Engineer: The surface this nanobody covers on the phage Gp37/Gp68 family protein is a largely hydrophobic set of strands, bordered by loops with charged residues.

The target sequence: MSTKIEWTTETWNPVTGCTQLSAGCANCYAKTIALQMQKNGVRKYMNGFTVTMHEYTLNMPRLLREPSFIFVCSMSDLFHKDVPFEFIDKVMAVIRSTPRHTYQILTKRAERMAEYFATRAIPANVWLGVTVEVPSVKYRIDCLRNLPASIRFLSCEPLVEDLGELDLTNIDWVIVGGEHAINARPMKEEWVLSIKEQAEKQGALFFFKQWGSIGSDGVYRSVERNGSELQGKTYKAMTTVNRHTLFG

The starting nanobody: QVQLVESGGGLVQAGASLRLSCAASGSTKEFRLGVIGWYRQAPGKQRELVAAINNGSGITNYADSVKGRFTISRDRAKNMVYLQMNSLKPEDTAVYYCNFSLFILGEVEKSWGQGTQVTVSS

Analyst: All structures and outcomes here are computed, so real binding may differ. Numbering is sequential along each chain, with no antibody scheme.

Engineer: With the starting design as the baseline, what does leucine 33 to arginine do in the binder's CDR1?

Analyst: Leu33 rests on the target's Trp127, Ile151, Trp173 and Leu205. The mutant scores far below the baseline and has no reliable pose. This greasy patch probably cannot accommodate a long, charged side chain.

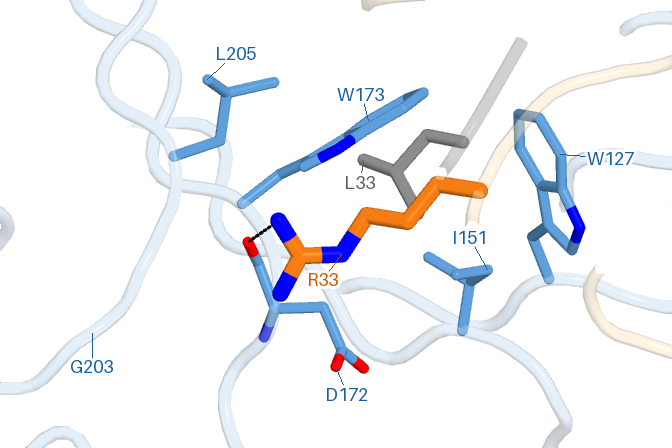
Leucine 33 to arginine near Trp127, Ile151 and Trp173, with the old side chain gray, the new one orange and target residues blue. The close-ups each come from a single predicted structure, whose polar contacts are dashed; some don't hold up in repeat predictions, and the text doesn't count them.

Engineer: And phenylalanine 103 to leucine, in CDR3?

Analyst: Phe103 lies against the target's Trp7, Thr8, Thr9 and Phe69, and its backbone hydrogen-bonds to Gln104. The substitution is computed to be strongly unfavorable. Leucine keeps these contacts except Trp7, while the binder's Tyr39 loses its hydrogen bond to target Glu6. The aromatic ring likely holds this region in place.

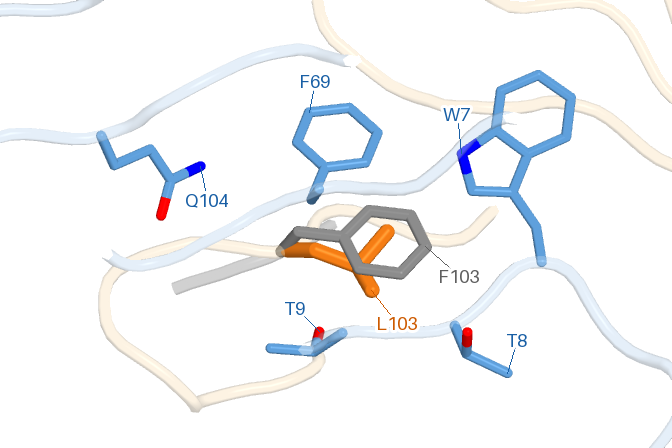
Phenylalanine 103 to leucine beside target Trp7, Thr9 and Phe69.

Engineer: What about leucine 105 to tyrosine, in the same loop?

Analyst: Leu105 contacts the target's Phe71 and Phe153, with another backbone bond to Gln104. This mutant scores below the baseline. Tyrosine keeps Phe71 and the bond but trades Phe153 for Leu106 and Lys209, suggesting that a larger, more polar side chain fits less well.

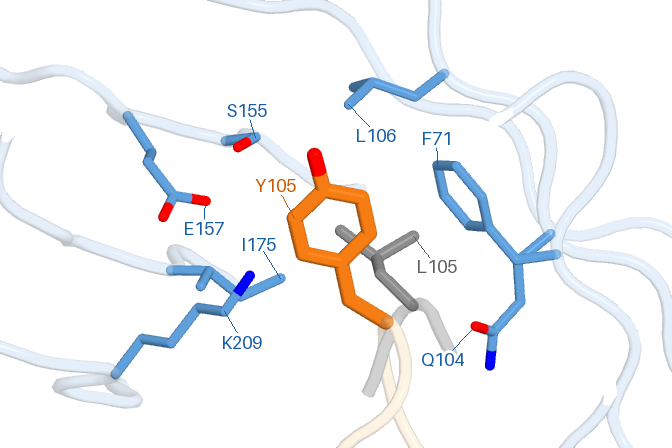
Leucine 105 to tyrosine near target Phe71, Leu106 and Lys209.

Engineer: In CDR2, how does asparagine 54 to glutamine fare?

Analyst: Asn54 touches only the target's Trp7. The substitution is computed to be favorable, and Gln54 enters the baseline. It keeps Trp7, adds Phe69 and hydrogen-bonds to the target's Thr102. The extra methylene apparently brings the amide within easier reach of that partner.

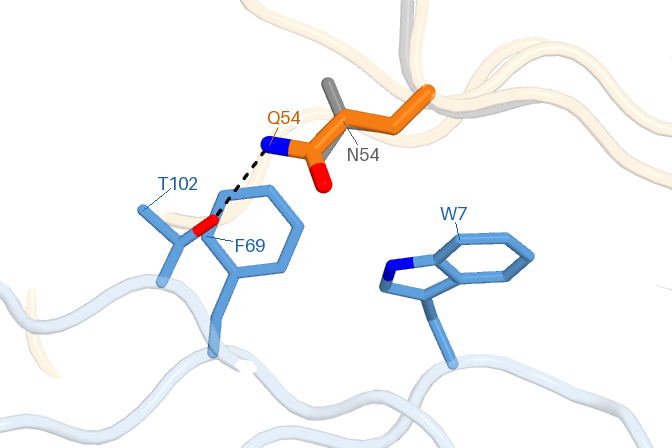
Asparagine 54 to glutamine with target Trp7, Phe69 and Thr102.

Engineer: What happens with valine 108 to histidine, in CDR3?

Analyst: Val108 only grazes the target's Thr240. The mutant scores far below the baseline, with no dependable placement on the target. So slight a contact does not explain this, though valine may help shape the loop.

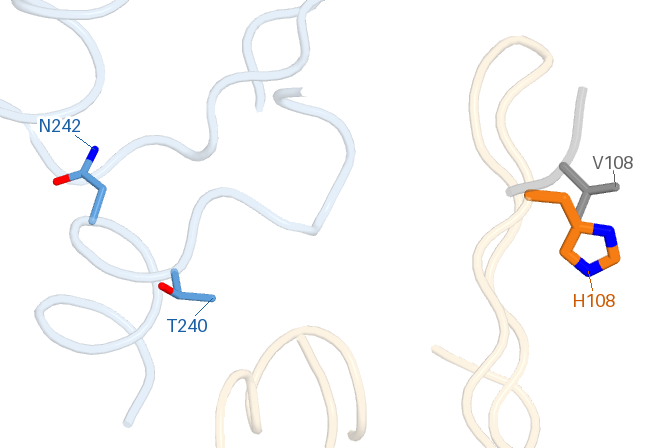
Valine 108 to histidine near target Thr240 and Asn242.

Engineer: And its neighbor, glutamate 109 to glycine?

Analyst: Glu109 leans on the target's Phe207 and Lys236 and hydrogen-bonds to the backbone of Ala237. The change is computed to be strongly unfavorable. Glycine loses all of that and merely brushes Met238. With no side chain, it may leave this stretch of CDR3 too flexible.

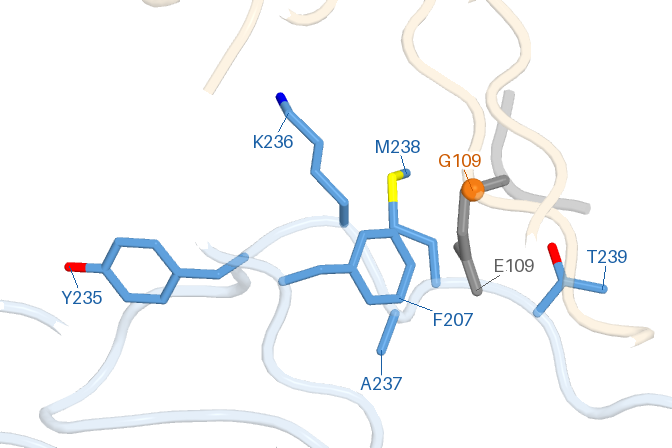
Glutamate 109 to glycine near target Phe207, Lys236 and Met238.

Engineer: Back in CDR1, what of threonine 28 to serine?

Analyst: Thr28 has no lasting contact with the target. The mutant scores about level with the baseline, which keeps threonine. Serine makes no stable contact either, so the missing methyl group seems to matter little.

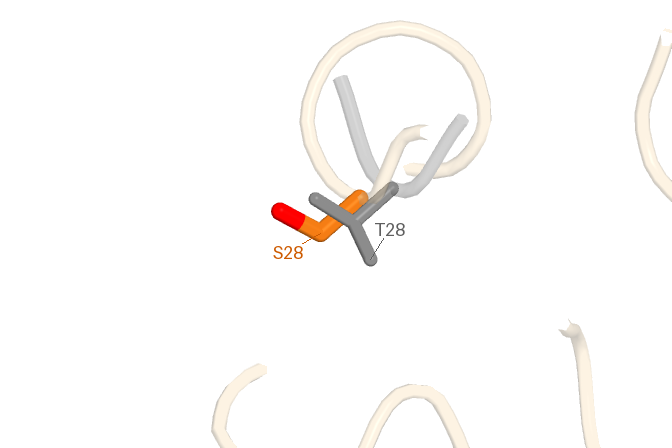
Threonine 28 to serine, with no target residue close enough to draw.

Engineer: How about phenylalanine 103 to asparagine?

Analyst: The ring still sits on the target's Trp7, Thr8, Thr9 and Phe69. Replacing it is computed to be highly unfavorable, and no trustworthy pose emerges. A small polar amide presumably cannot cover the surface that the ring does.

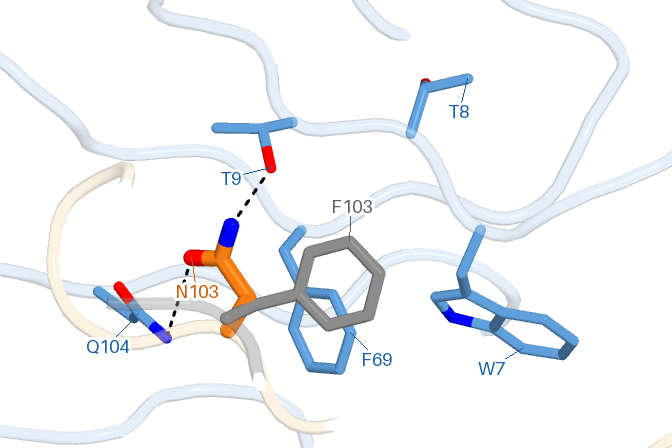
Phenylalanine 103 to asparagine beside target Trp7, Thr9 and Phe69.

Engineer: What does glutamine 54 to leucine give?

Analyst: Gln54 touches the target's Trp7 and Phe69 and bonds to Thr102. The mutant scores below the baseline, so glutamine stays. Leucine retains both aromatic contacts but cannot make the hydrogen bond, and the binder's Glu109 slips off target Phe207. Position 54 appears to need a polar tip as well as reach.

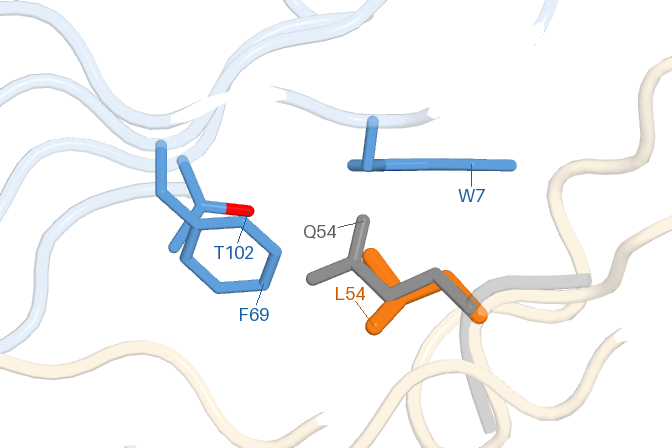
Glutamine 54 to leucine with target Trp7, Phe69 and Thr102.

Engineer: And glutamate 109 to alanine?

Analyst: Glu109 meets the target's Phe207, Lys236 and Ala237 backbone. The substitution is computed to be roughly neutral and is not carried forward. Alanine retains only Phe207, so the charge and hydrogen bond look dispensable. Its methyl group may restrain the backbone in a way glycine cannot.

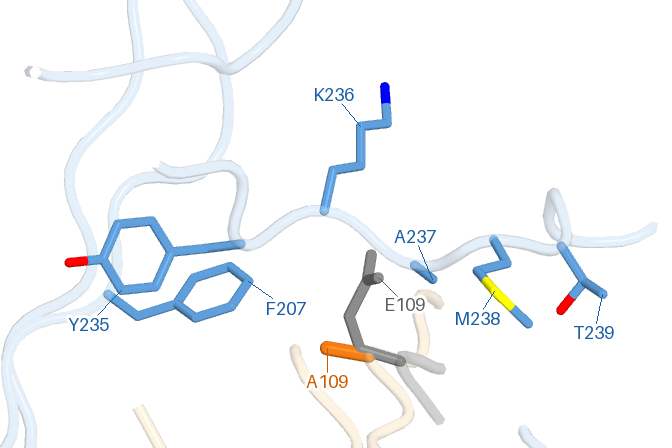
Glutamate 109 to alanine near target Phe207, Lys236 and Ala237.

Engineer: What about glycine 56 to leucine, in CDR2?

Analyst: Gly56 makes no persistent target contact. This mutant scores above the baseline and replaces it, carrying both Gln54 and Leu56. The leucine reaches the target's Trp127 and Ile151, probably burying more of the hydrophobic patch that the binder's Leu33 also occupies.

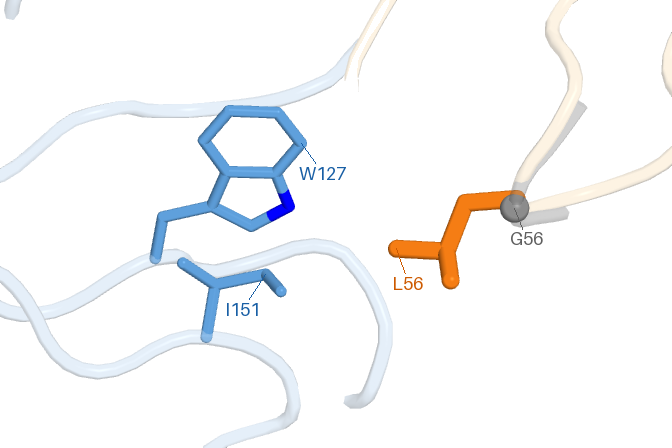
Glycine 56 to leucine beside target Trp127 and Ile151.

Engineer: On this baseline, what does phenylalanine 103 to leucine do?

Analyst: Phe103 has the same target partners as before: Trp7, Thr8, Thr9 and Phe69. Again the mutant scores far below the baseline. Leucine leaves Trp7 and Thr8 and picks up Ile70, Phe71 and Gln104, while the binder's Tyr39 and Gln54 lose their hydrogen bonds. Both leucine mutants give up Trp7, which suggests that this aromatic pairing matters.

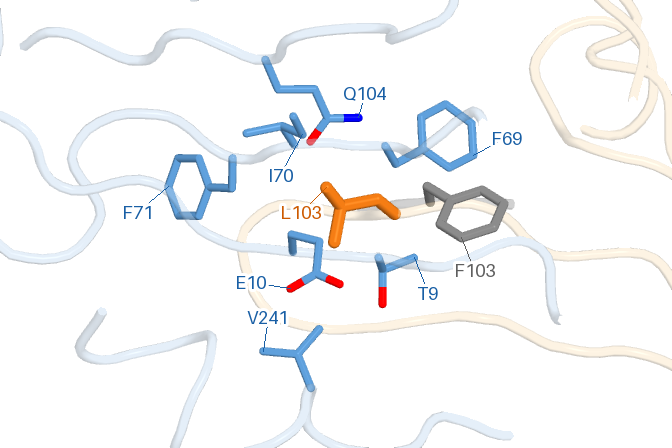
Phenylalanine 103 to leucine among target Thr9, Phe69, Ile70 and Phe71.

Engineer: How does isoleucine 59 to valine compare, in CDR2?

Analyst: Ile59 contacts the target's Trp7 and Arg100. The score is essentially unchanged, and the baseline keeps isoleucine. The shorter valine holds Trp7 but lets go of Arg100, so that contact likely adds little.

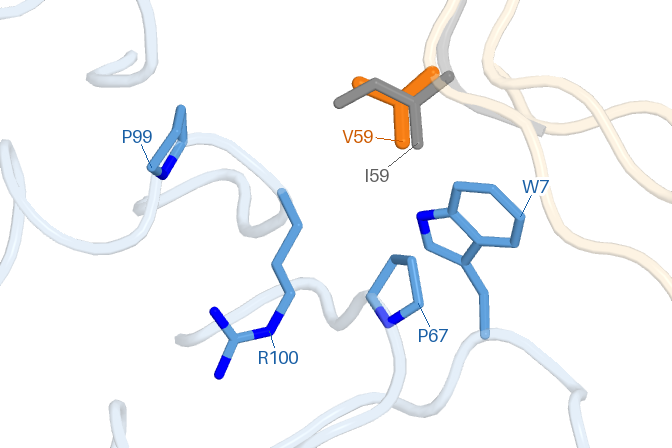
Isoleucine 59 to valine near target Trp7 and Arg100.

Engineer: And glutamate 109 to leucine?

Analyst: Glu109 still lies on the target's Phe207 and Lys236 and bonds to Ala237. The mutant scores on a par with the baseline, so glutamate remains. Leucine just skims Phe207, Tyr235 and Thr239, while the binder's Glu107 gains a salt bridge to target Arg243. Quite different side chains serve here, consistent with glycine's problem being flexibility.

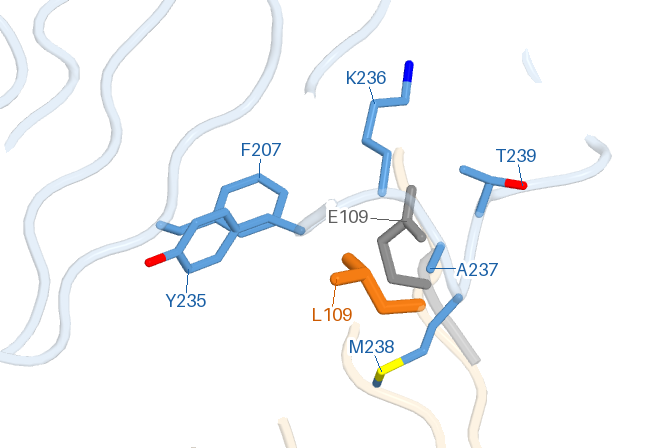
Glutamate 109 to leucine near target Phe207, Tyr235 and Thr239.

Engineer: What about valine 35 to aspartate, in CDR1?

Analyst: Val35 nestles against the target's Trp7 and Phe69. The substitution is computed to be severely unfavorable, leaving no credible pose. Burying a carboxylate against two aromatic rings would likely strip away its water without supplying a partner.

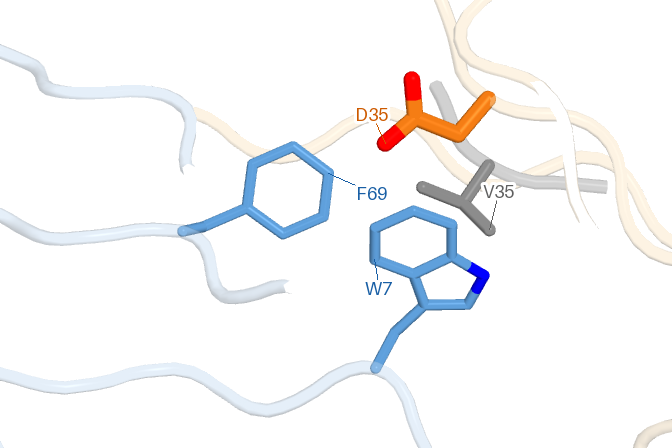
Valine 35 to aspartate beside target Trp7 and Phe69.

Engineer: Which design comes out best overall?

Analyst: The one combining asparagine 54 to glutamine and glycine 56 to leucine. It scores far above the starting design, with a confidently predicted interface.

Its sequence: QVQLVESGGGLVQAGASLRLSCAASGSTKEFRLGVIGWYRQAPGKQRELVAAIQNLSGITNYADSVKGRFTISRDRAKNMVYLQMNSLKPEDTAVYYCNFSLFILGEVEKSWGQGTQVTVSS

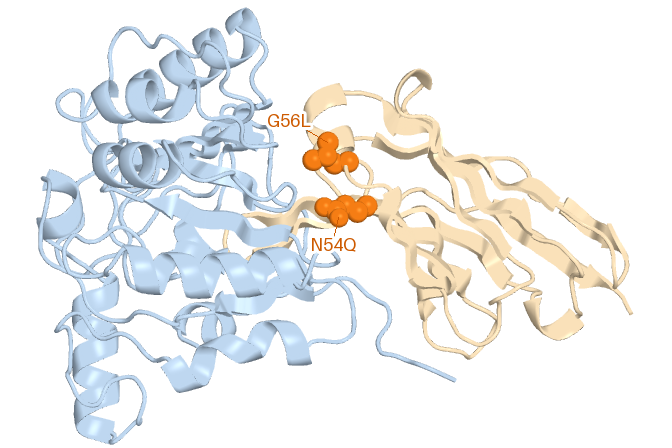
The final complex, with the target pale blue, the binder pale orange and the changed side chains, Gln54 and Leu56, as orange spheres.

Engineer: So what does this target want from a binder?

Analyst: The predictions favor hydrophobic cover for its strands. That means the binder's aromatic Phe103 and small nonpolar Val35 on target Trp7 and Phe69, leucines 33 and 56 on Trp127 and Ile151, and Leu105 against Phe71 and Phe153. At binder position 54 they favor an amide long enough to reach target Thr102.

The modelled interface also uses the binder's Leu102 and Ile104 on target Trp173 and Phe207, and salt bridges from binder Glu107 to target Lys209 and Lys236, though no mutant tests these positions.

Binder positions 28, 59 and 109 allow some variation. The predictions argue against arginine at 33, aspartate at 35, a purely nonpolar leucine at 54, losing the ring at 103, tyrosine at 105, histidine at 108 and glycine at 109.